# Mutating a nanobody against a GRAM domain-containing protein

The target, a GRAM domain-containing protein from Gammaproteobacteria: MESQTIKSTVAAVQNGVARADGKLSLTVSDLSFVPYNTQLGLGPYSIPRGEITKVEKCLGKGGGIMPVTRDALRITLDGGKQFEFILANPEDWLALLTA

The starting nanobody: QVQLVESGGGLVQAGGSLRLSCAVSGRTFSTISLGWFRQAPGKEREFVAGILGYGDRTYVADSAKGRFTISRDNAKNSVYLQMDSLKPEDTALYYCAALTKGVRLKYFRESDYDYWGQGTQVTVSS

The site spans the target's strand from Thr53 to Glu56, the residues just before it, and a helix bearing Glu91, Leu94, Ala95 and Thr98. Numbering runs sequentially along each chain, without an antibody scheme. All structures and binding effects here come from computation, not experiment.

The nanobody's CDR3 loop pairs with the strand through the backbones of Val103, Leu105 and Lys106, while Tyr54 in its CDR2 loop rests on the helix. Mutations always refer to the nanobody.

## Round 1: Tyr54His, Gly102Gln, Val103Asp

Is predicted binding preserved, improved or reduced by these mutations? Greatly reduced. Originally, Tyr54 hydrogen-bonds to target Glu91, Val103 lies against target Thr98, and Gly102 grazes the strand. The variant has no reliable placement, perhaps partly because burying aspartate's charge is costly.

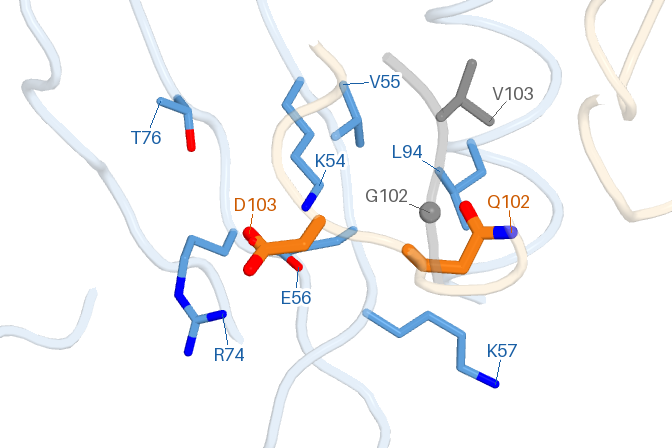
Val103Asp and Gly102Gln are overlaid on the earlier pose, with old side chains gray, new ones orange, and target residues, including Val55 and Glu56, blue. Throughout, dashed lines are the polar contacts of just the one model drawn; a bond that most other predictions lack is treated as absent in the text.

## Round 2: Gly53Val, Val103Leu, Leu105Ile

Would this variant outcompete the best design so far? No, it is predicted to lose heavily. Before the change, Gly53 skims target Thr98, Val103 presses on it, and Leu105 nestles among target Ile52, Thr53 and Thr98. No dependable pose follows, suggesting that hydrophobicity alone is not enough.

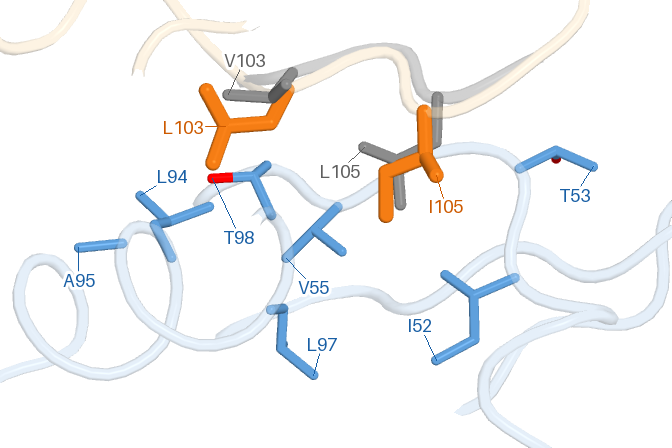
Val103Leu and Leu105Ile appear with target Ile52, Val55 and Thr98.

## Round 3: Leu52Arg, Arg57Met, Tyr107Leu

Gain, loss or no change from this trio? A large predicted loss. Leu52 and Arg57 initially brush the end of the target helix, while Tyr107 hydrogen-bonds to target Asp78. Leucine's side chain cannot make that bond, but the new pose is too uncertain to assign blame.

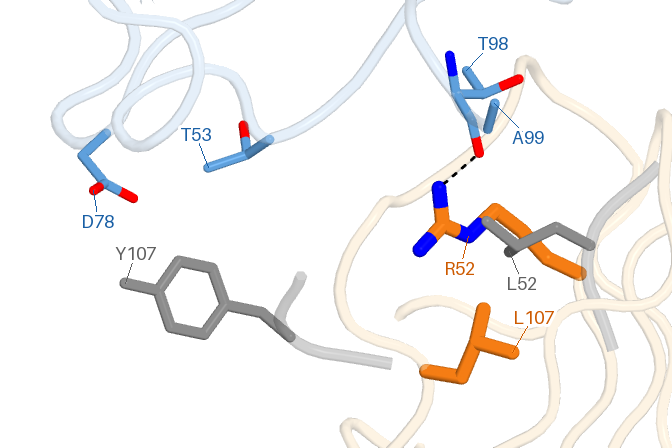
Leu52Arg and Tyr107Leu appear with target Thr53, Asp78 and Thr98.

## Round 4: Gly53Ala, Lys106Tyr

Does this pair preserve, improve or reduce modelled binding? It reduces it sharply. Ala53, like glycine, only grazes target Thr98. Lys106 makes a salt bridge to target Asp78 and hydrogen bonds to target Gly50 and Thr53; tyrosine trades these for packing against target Ile52. Tyr54 also loses its bond to target Glu91. Polar contacts lost with little in return may explain the drop.

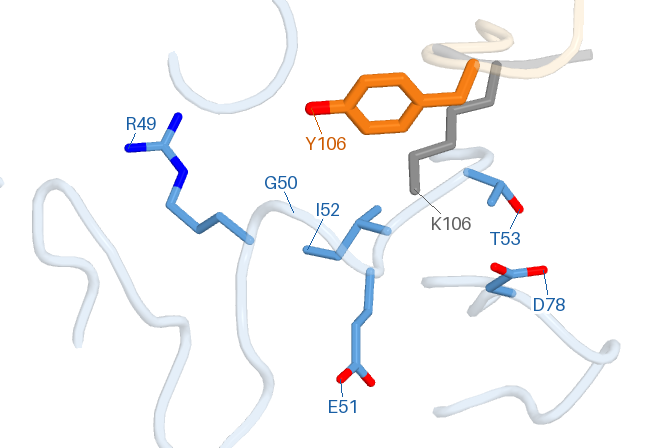
Lys106Tyr appears with target Gly50, Ile52, Thr53 and Asp78.

## Round 5: Tyr54Gly, Val103Thr

Would these mutations beat the best design so far? No, they are expected to fall far behind. Glycine removes the ring covering target Glu91, Leu94 and Ala95, and threonine adds a hydroxyl where valine meets target Thr98. The variant cannot be placed with confidence, possibly for lack of nonpolar contact.

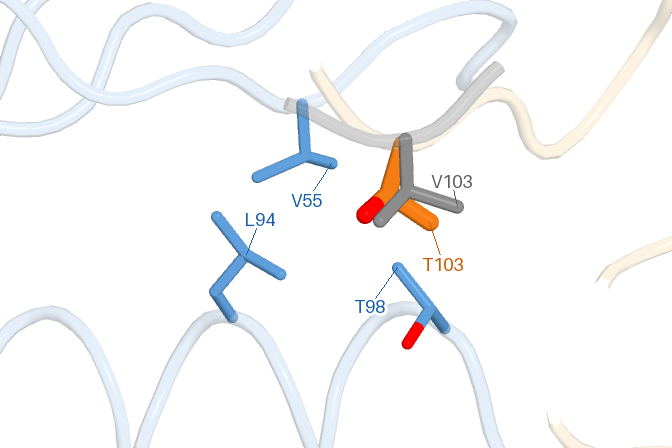
Val103Thr appears with target Val55, Leu94 and Thr98.

## Round 6: Tyr54Arg, Lys101Gln, Arg104Tyr

Is this set a gain, a loss or neither? A steep computed loss. Lys101 lightly touches the target strand, and Arg104 lies against the similarly charged target Lys54. Any relief of repulsion apparently fails to offset other costs, such as losing Tyr54's ring from the helix. The new contacts are unresolved.

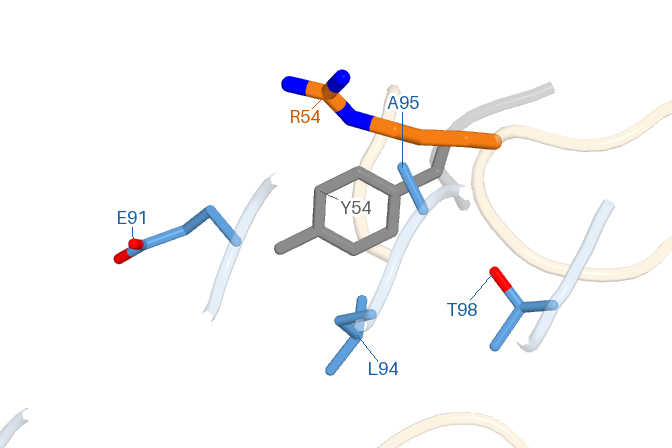
Tyr54Arg appears with target Glu91, Leu94 and Ala95.

## Round 7: Gly53Lys, Lys101His, Arg104Lys

Is binding preserved, improved or reduced here? Much reduced, by prediction. Nanobody position 53 shifts its faint contact from target Thr98 to Glu91 and Leu94. His101 firms up a glancing contact with target Glu56, and Lys104, like arginine, rests against target Lys54. These contacts do not explain the loss.

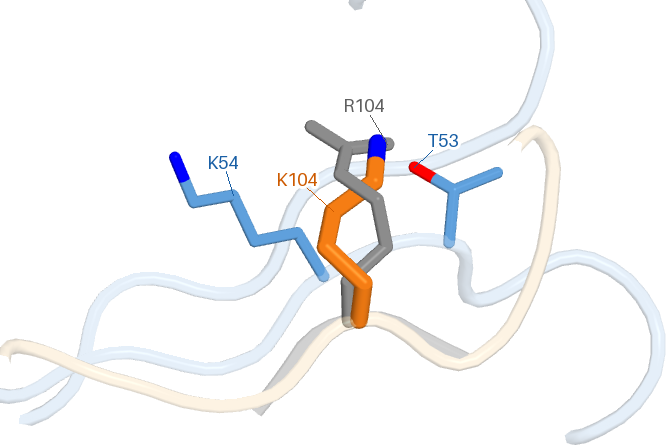
Arg104Lys appears with target Thr53 and Lys54.

## Round 8: Gly102Asn, Tyr107Ser

Would this pair win the target from the best design so far? No, it is predicted to trail badly, with no trustworthy pose. Serine is probably too short to reproduce Tyr107's contacts with target Thr53 and Asp78. Asparagine may crowd the spot where Gly102 skims target Val55 and Glu56.

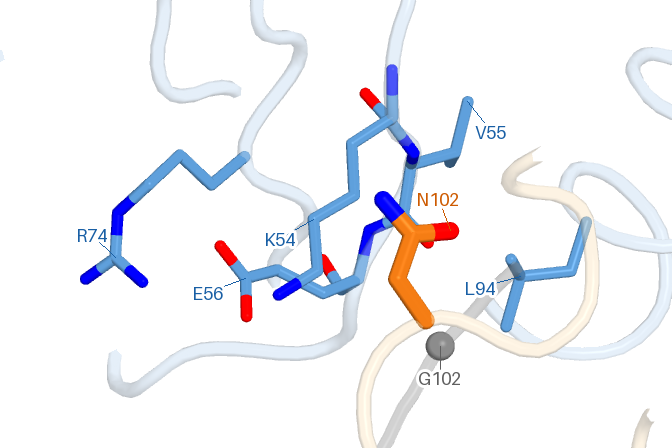
Gly102Asn is overlaid on the earlier pose near target Val55 and Glu56.

## Round 9: Gly102Asn, Leu105Ile, Tyr107Phe

Gain, loss or no change from these three? A major modelled loss, leaving the pose uncertain. Phenylalanine lacks tyrosine's hydroxyl for bonding to target Asp78. Isoleucine branches closer to the backbone than Leu105 and may fit poorly against target Ile52 and Thr53, although Gly102Asn could also contribute.

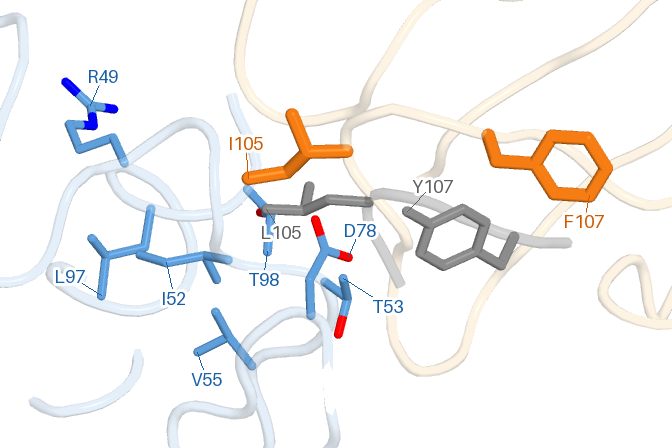
Leu105Ile and Tyr107Phe appear with target Ile52, Thr53 and Asp78.

## Round 10: Val103Leu, Arg104Met, Leu105Ile

Does expected binding hold, rise or fall with these mutations? It falls a long way. Methionine removes a positive charge beside target Lys54, but both neighbours, whose backbones pair with target Val55 and Thr53, change shape. No convincing pose emerges, hinting that their fit matters.

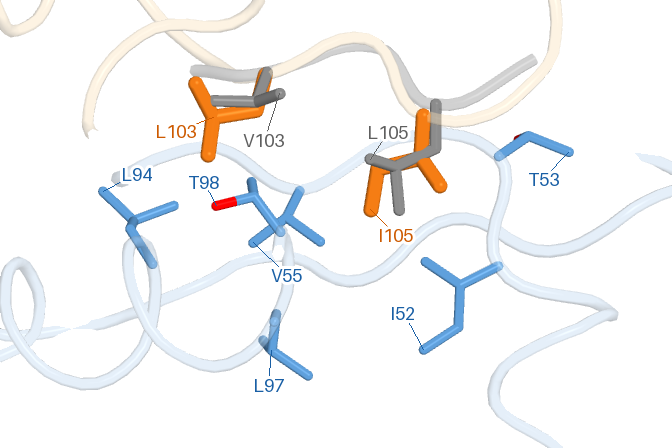
Leu105Ile and Val103Leu appear with target Thr53, Val55 and Thr98.

## Round 11: Gly53Val, Arg57Ile

Would this variant outcompete the best design so far? No, its computed binding is far weaker. Gly53 and Arg57 start in light contact with target Thr98. Two branched side chains might distort CDR2, but there is no reliable pose to check.

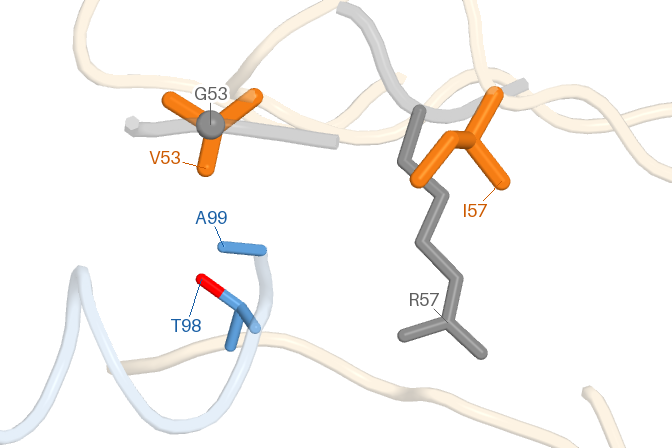
Arg57Ile and Gly53Val appear with target Thr98 and Ala99.

## Round 12: Tyr54Lys, Tyr107Ser

Does this pair bring gain, loss or no change? A severe predicted loss. Both rings go, one from the target helix and one from target Thr53 and Asp78. Lysine could in principle pair with target Glu91, but no credible pose supports that.

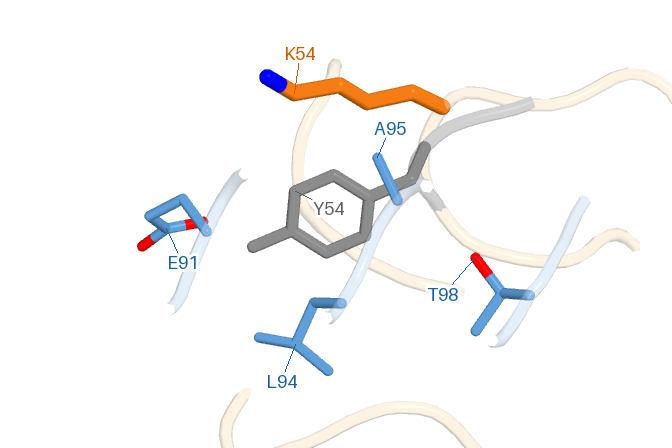
Tyr54Lys is overlaid on the earlier pose near target Glu91 and Leu94.

## Round 13: Tyr107Pro, Arg109Ser

Is modelled binding preserved, improved or reduced after these mutations? Reduced. Proline gives up Tyr107's contacts with target Thr53 and Asp78, while neither Arg109 nor Ser109 consistently reaches the target. Gly53 gains a backbone hydrogen bond to target Thr98 and Arg57 settles against target Ala99, perhaps compensating in part.

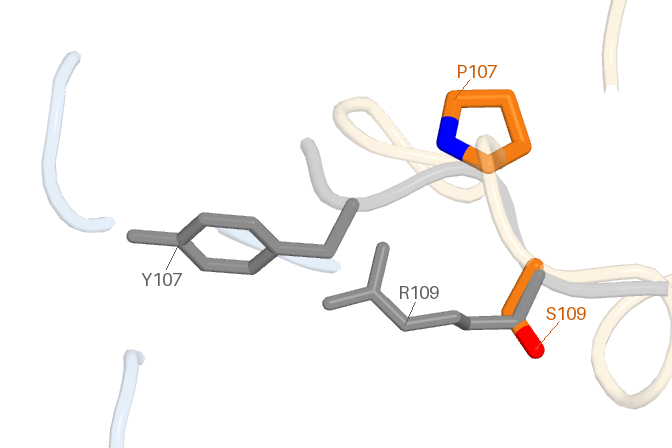
Tyr107Pro and Arg109Ser are shown with the old binder overlaid on the new pose and no target residue close enough to draw.

## Round 14: Tyr54Gln, Leu105Asn

Would this pair beat the best design so far? No, it is expected to lose by a wide margin. Polar amides replace the ring against target Leu94 and the leucine against target Ile52. They probably suit these nonpolar surfaces poorly, though their placement is unclear.

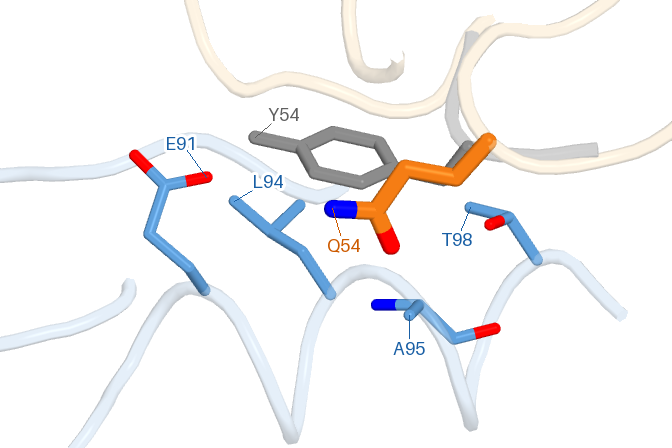
Tyr54Gln is overlaid on the earlier pose near target Glu91, Leu94 and Ala95.

## Round 15: Val103Asn, Leu105Gln, Tyr107Arg

Gain, loss or no change from this set? A large computed loss, without a dependable pose. Three side chains that cover target Ile52, Thr53, Asp78 and Thr98 between them become more polar. Their greater preference for water may undermine CDR3's packing.

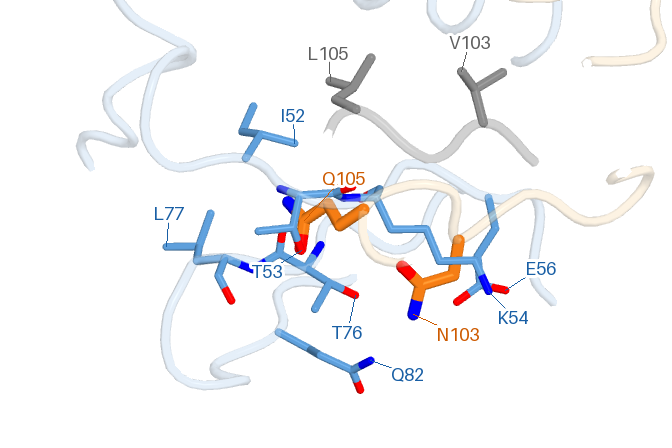
Leu105Gln and Val103Asn are overlaid on the earlier pose near target Ile52, Thr53 and Lys54.

## Round 16: Gly102Ile, Val103Ser

Do these mutations preserve, improve or reduce predicted binding? They greatly reduce it. Isoleucine adds bulk beside target Val55 and Glu56, and serine shrinks the side chain meeting target Thr98. Either might explain why no clear pose forms. The starting nanobody remains the best design so far.

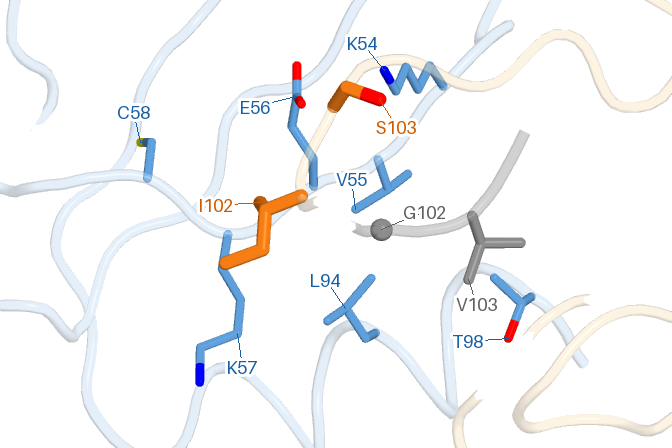
Val103Ser and Gly102Ile are overlaid on the earlier pose near target Val55, Glu56 and Thr98.

## Round 17: Asp56Gly, Lys106Tyr

Would this variant outcompete the best design so far? Yes, it is predicted to, and both mutations carry forward. Asp56 has no lasting target contact, whereas Gly56 bonds backbone to backbone with target Thr98. The backbones of Gly53 and Gly55 also bond to that threonine, and Leu52 closes against it.

Tyr106 exchanges lysine's salt bridge and hydrogen bonds for packing against target Ile52 and Thr53. Tyr54 loses its bond to target Glu91 and its contact with target Ala95, and Arg104 stops pressing on target Lys54. Glycine's flexibility may let CDR2 wrap the helix end and outweigh these losses, but neither mutation is tested alone.

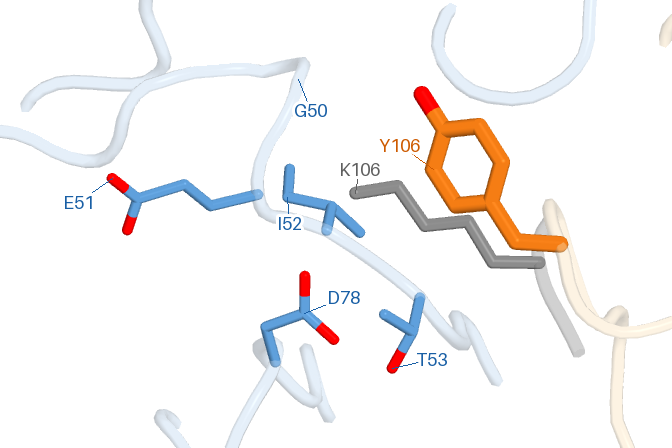
Lys106Tyr appears with target Ile52, Thr53 and Asp78.

## Round 18: Gly53Ala, Lys101Glu, Tyr107Pro

Gain, loss or no change from this trio? A predicted gain, so all three join the best design so far. Ala53 keeps the backbone bond to target Thr98, and Glu101 keeps the one to target Lys54, whose positive charge may favor glutamate. Pro107 sheds tyrosine's contacts with target Thr53 and Asp78. Meanwhile, Val103 gains packing against target Val55, and Tyr106 bonds to the backbone of target Gly50. CDR3 may simply sit better, with no single mutation earning the credit.

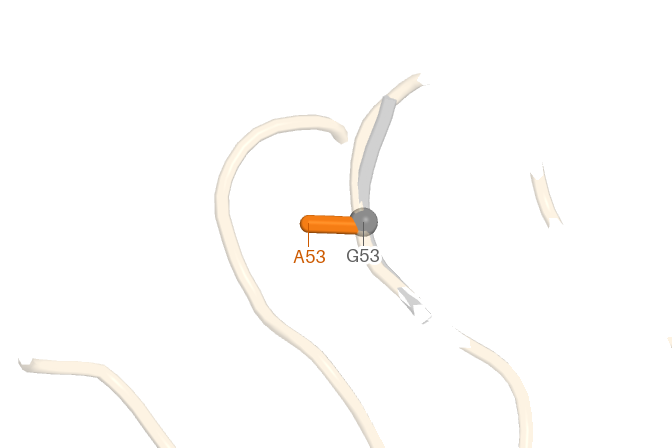
Gly53Ala is shown with no target residue close enough to draw.

## Round 19: Leu52Val, Gly56Lys, Leu105Val

Is expected binding preserved, improved or reduced by this set? Strongly reduced, so none is kept. The shorter valines may miss the leucines' contacts with target Thr98, Ile52 and Thr53, and lysine may resist the backbone shape that lets Gly56 bond to target Thr98. The variant's placement is uncertain.

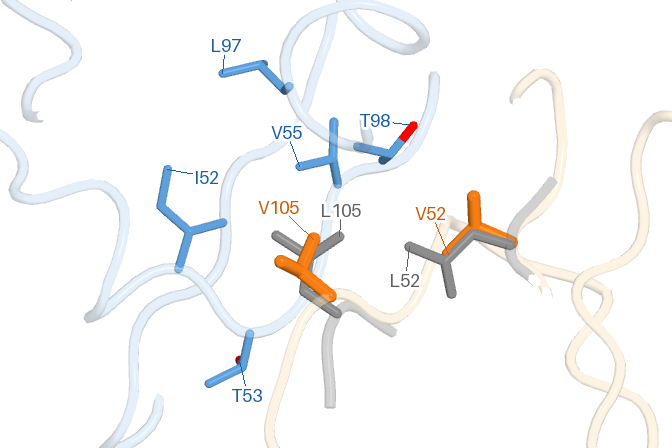
Leu105Val and Leu52Val appear with target Ile52, Thr53 and Thr98.

## The best design overall

The round 18 design carries Gly53Ala, Asp56Gly, Lys101Glu, Lys106Tyr and Tyr107Pro. It is predicted to bind far better than the start, with a confidently modelled interface.

Its sequence: QVQLVESGGGLVQAGGSLRLSCAVSGRTFSTISLGWFRQAPGKEREFVAGILAYGGRTYVADSAKGRFTISRDNAKNSVYLQMDSLKPEDTALYYCAALTEGVRLYPFRESDYDYWGQGTQVTVSS

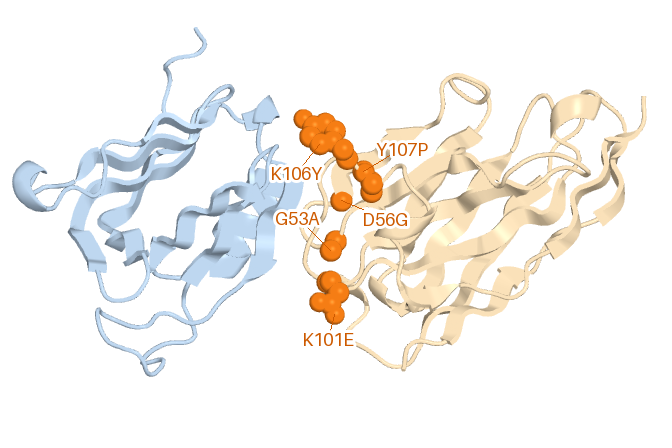
The final complex shows the target in pale blue, the nanobody in pale orange, and side chains that differ from the start as orange spheres.

## What this target wants from a binder

Along the target strand, the predictions favor backbone pairing supported by nonpolar Val103 and Leu105, with a small Gly102 alongside. Glu101 near target Lys54 and an aromatic Tyr106 against target Thr53 complete the preferred CDR3.

At the helix, they favor Tyr54's ring against target Glu91 and Leu94, and a compact CDR2 whose Ala53, Gly55 and Gly56 offer backbone bonds to target Thr98. Leu52 adds packing there, and Arg57 bonds to the backbone at the helix end.

The predictions discourage replacing Tyr54, Gly102, Val103 or Leu105: every variant doing so fares far worse, even with similar side chains, though each carries other mutations too. They also favor judging combinations whole, since Gly53Ala, Lys106Tyr and Tyr107Pro all occur in losing variants as well as in the best design.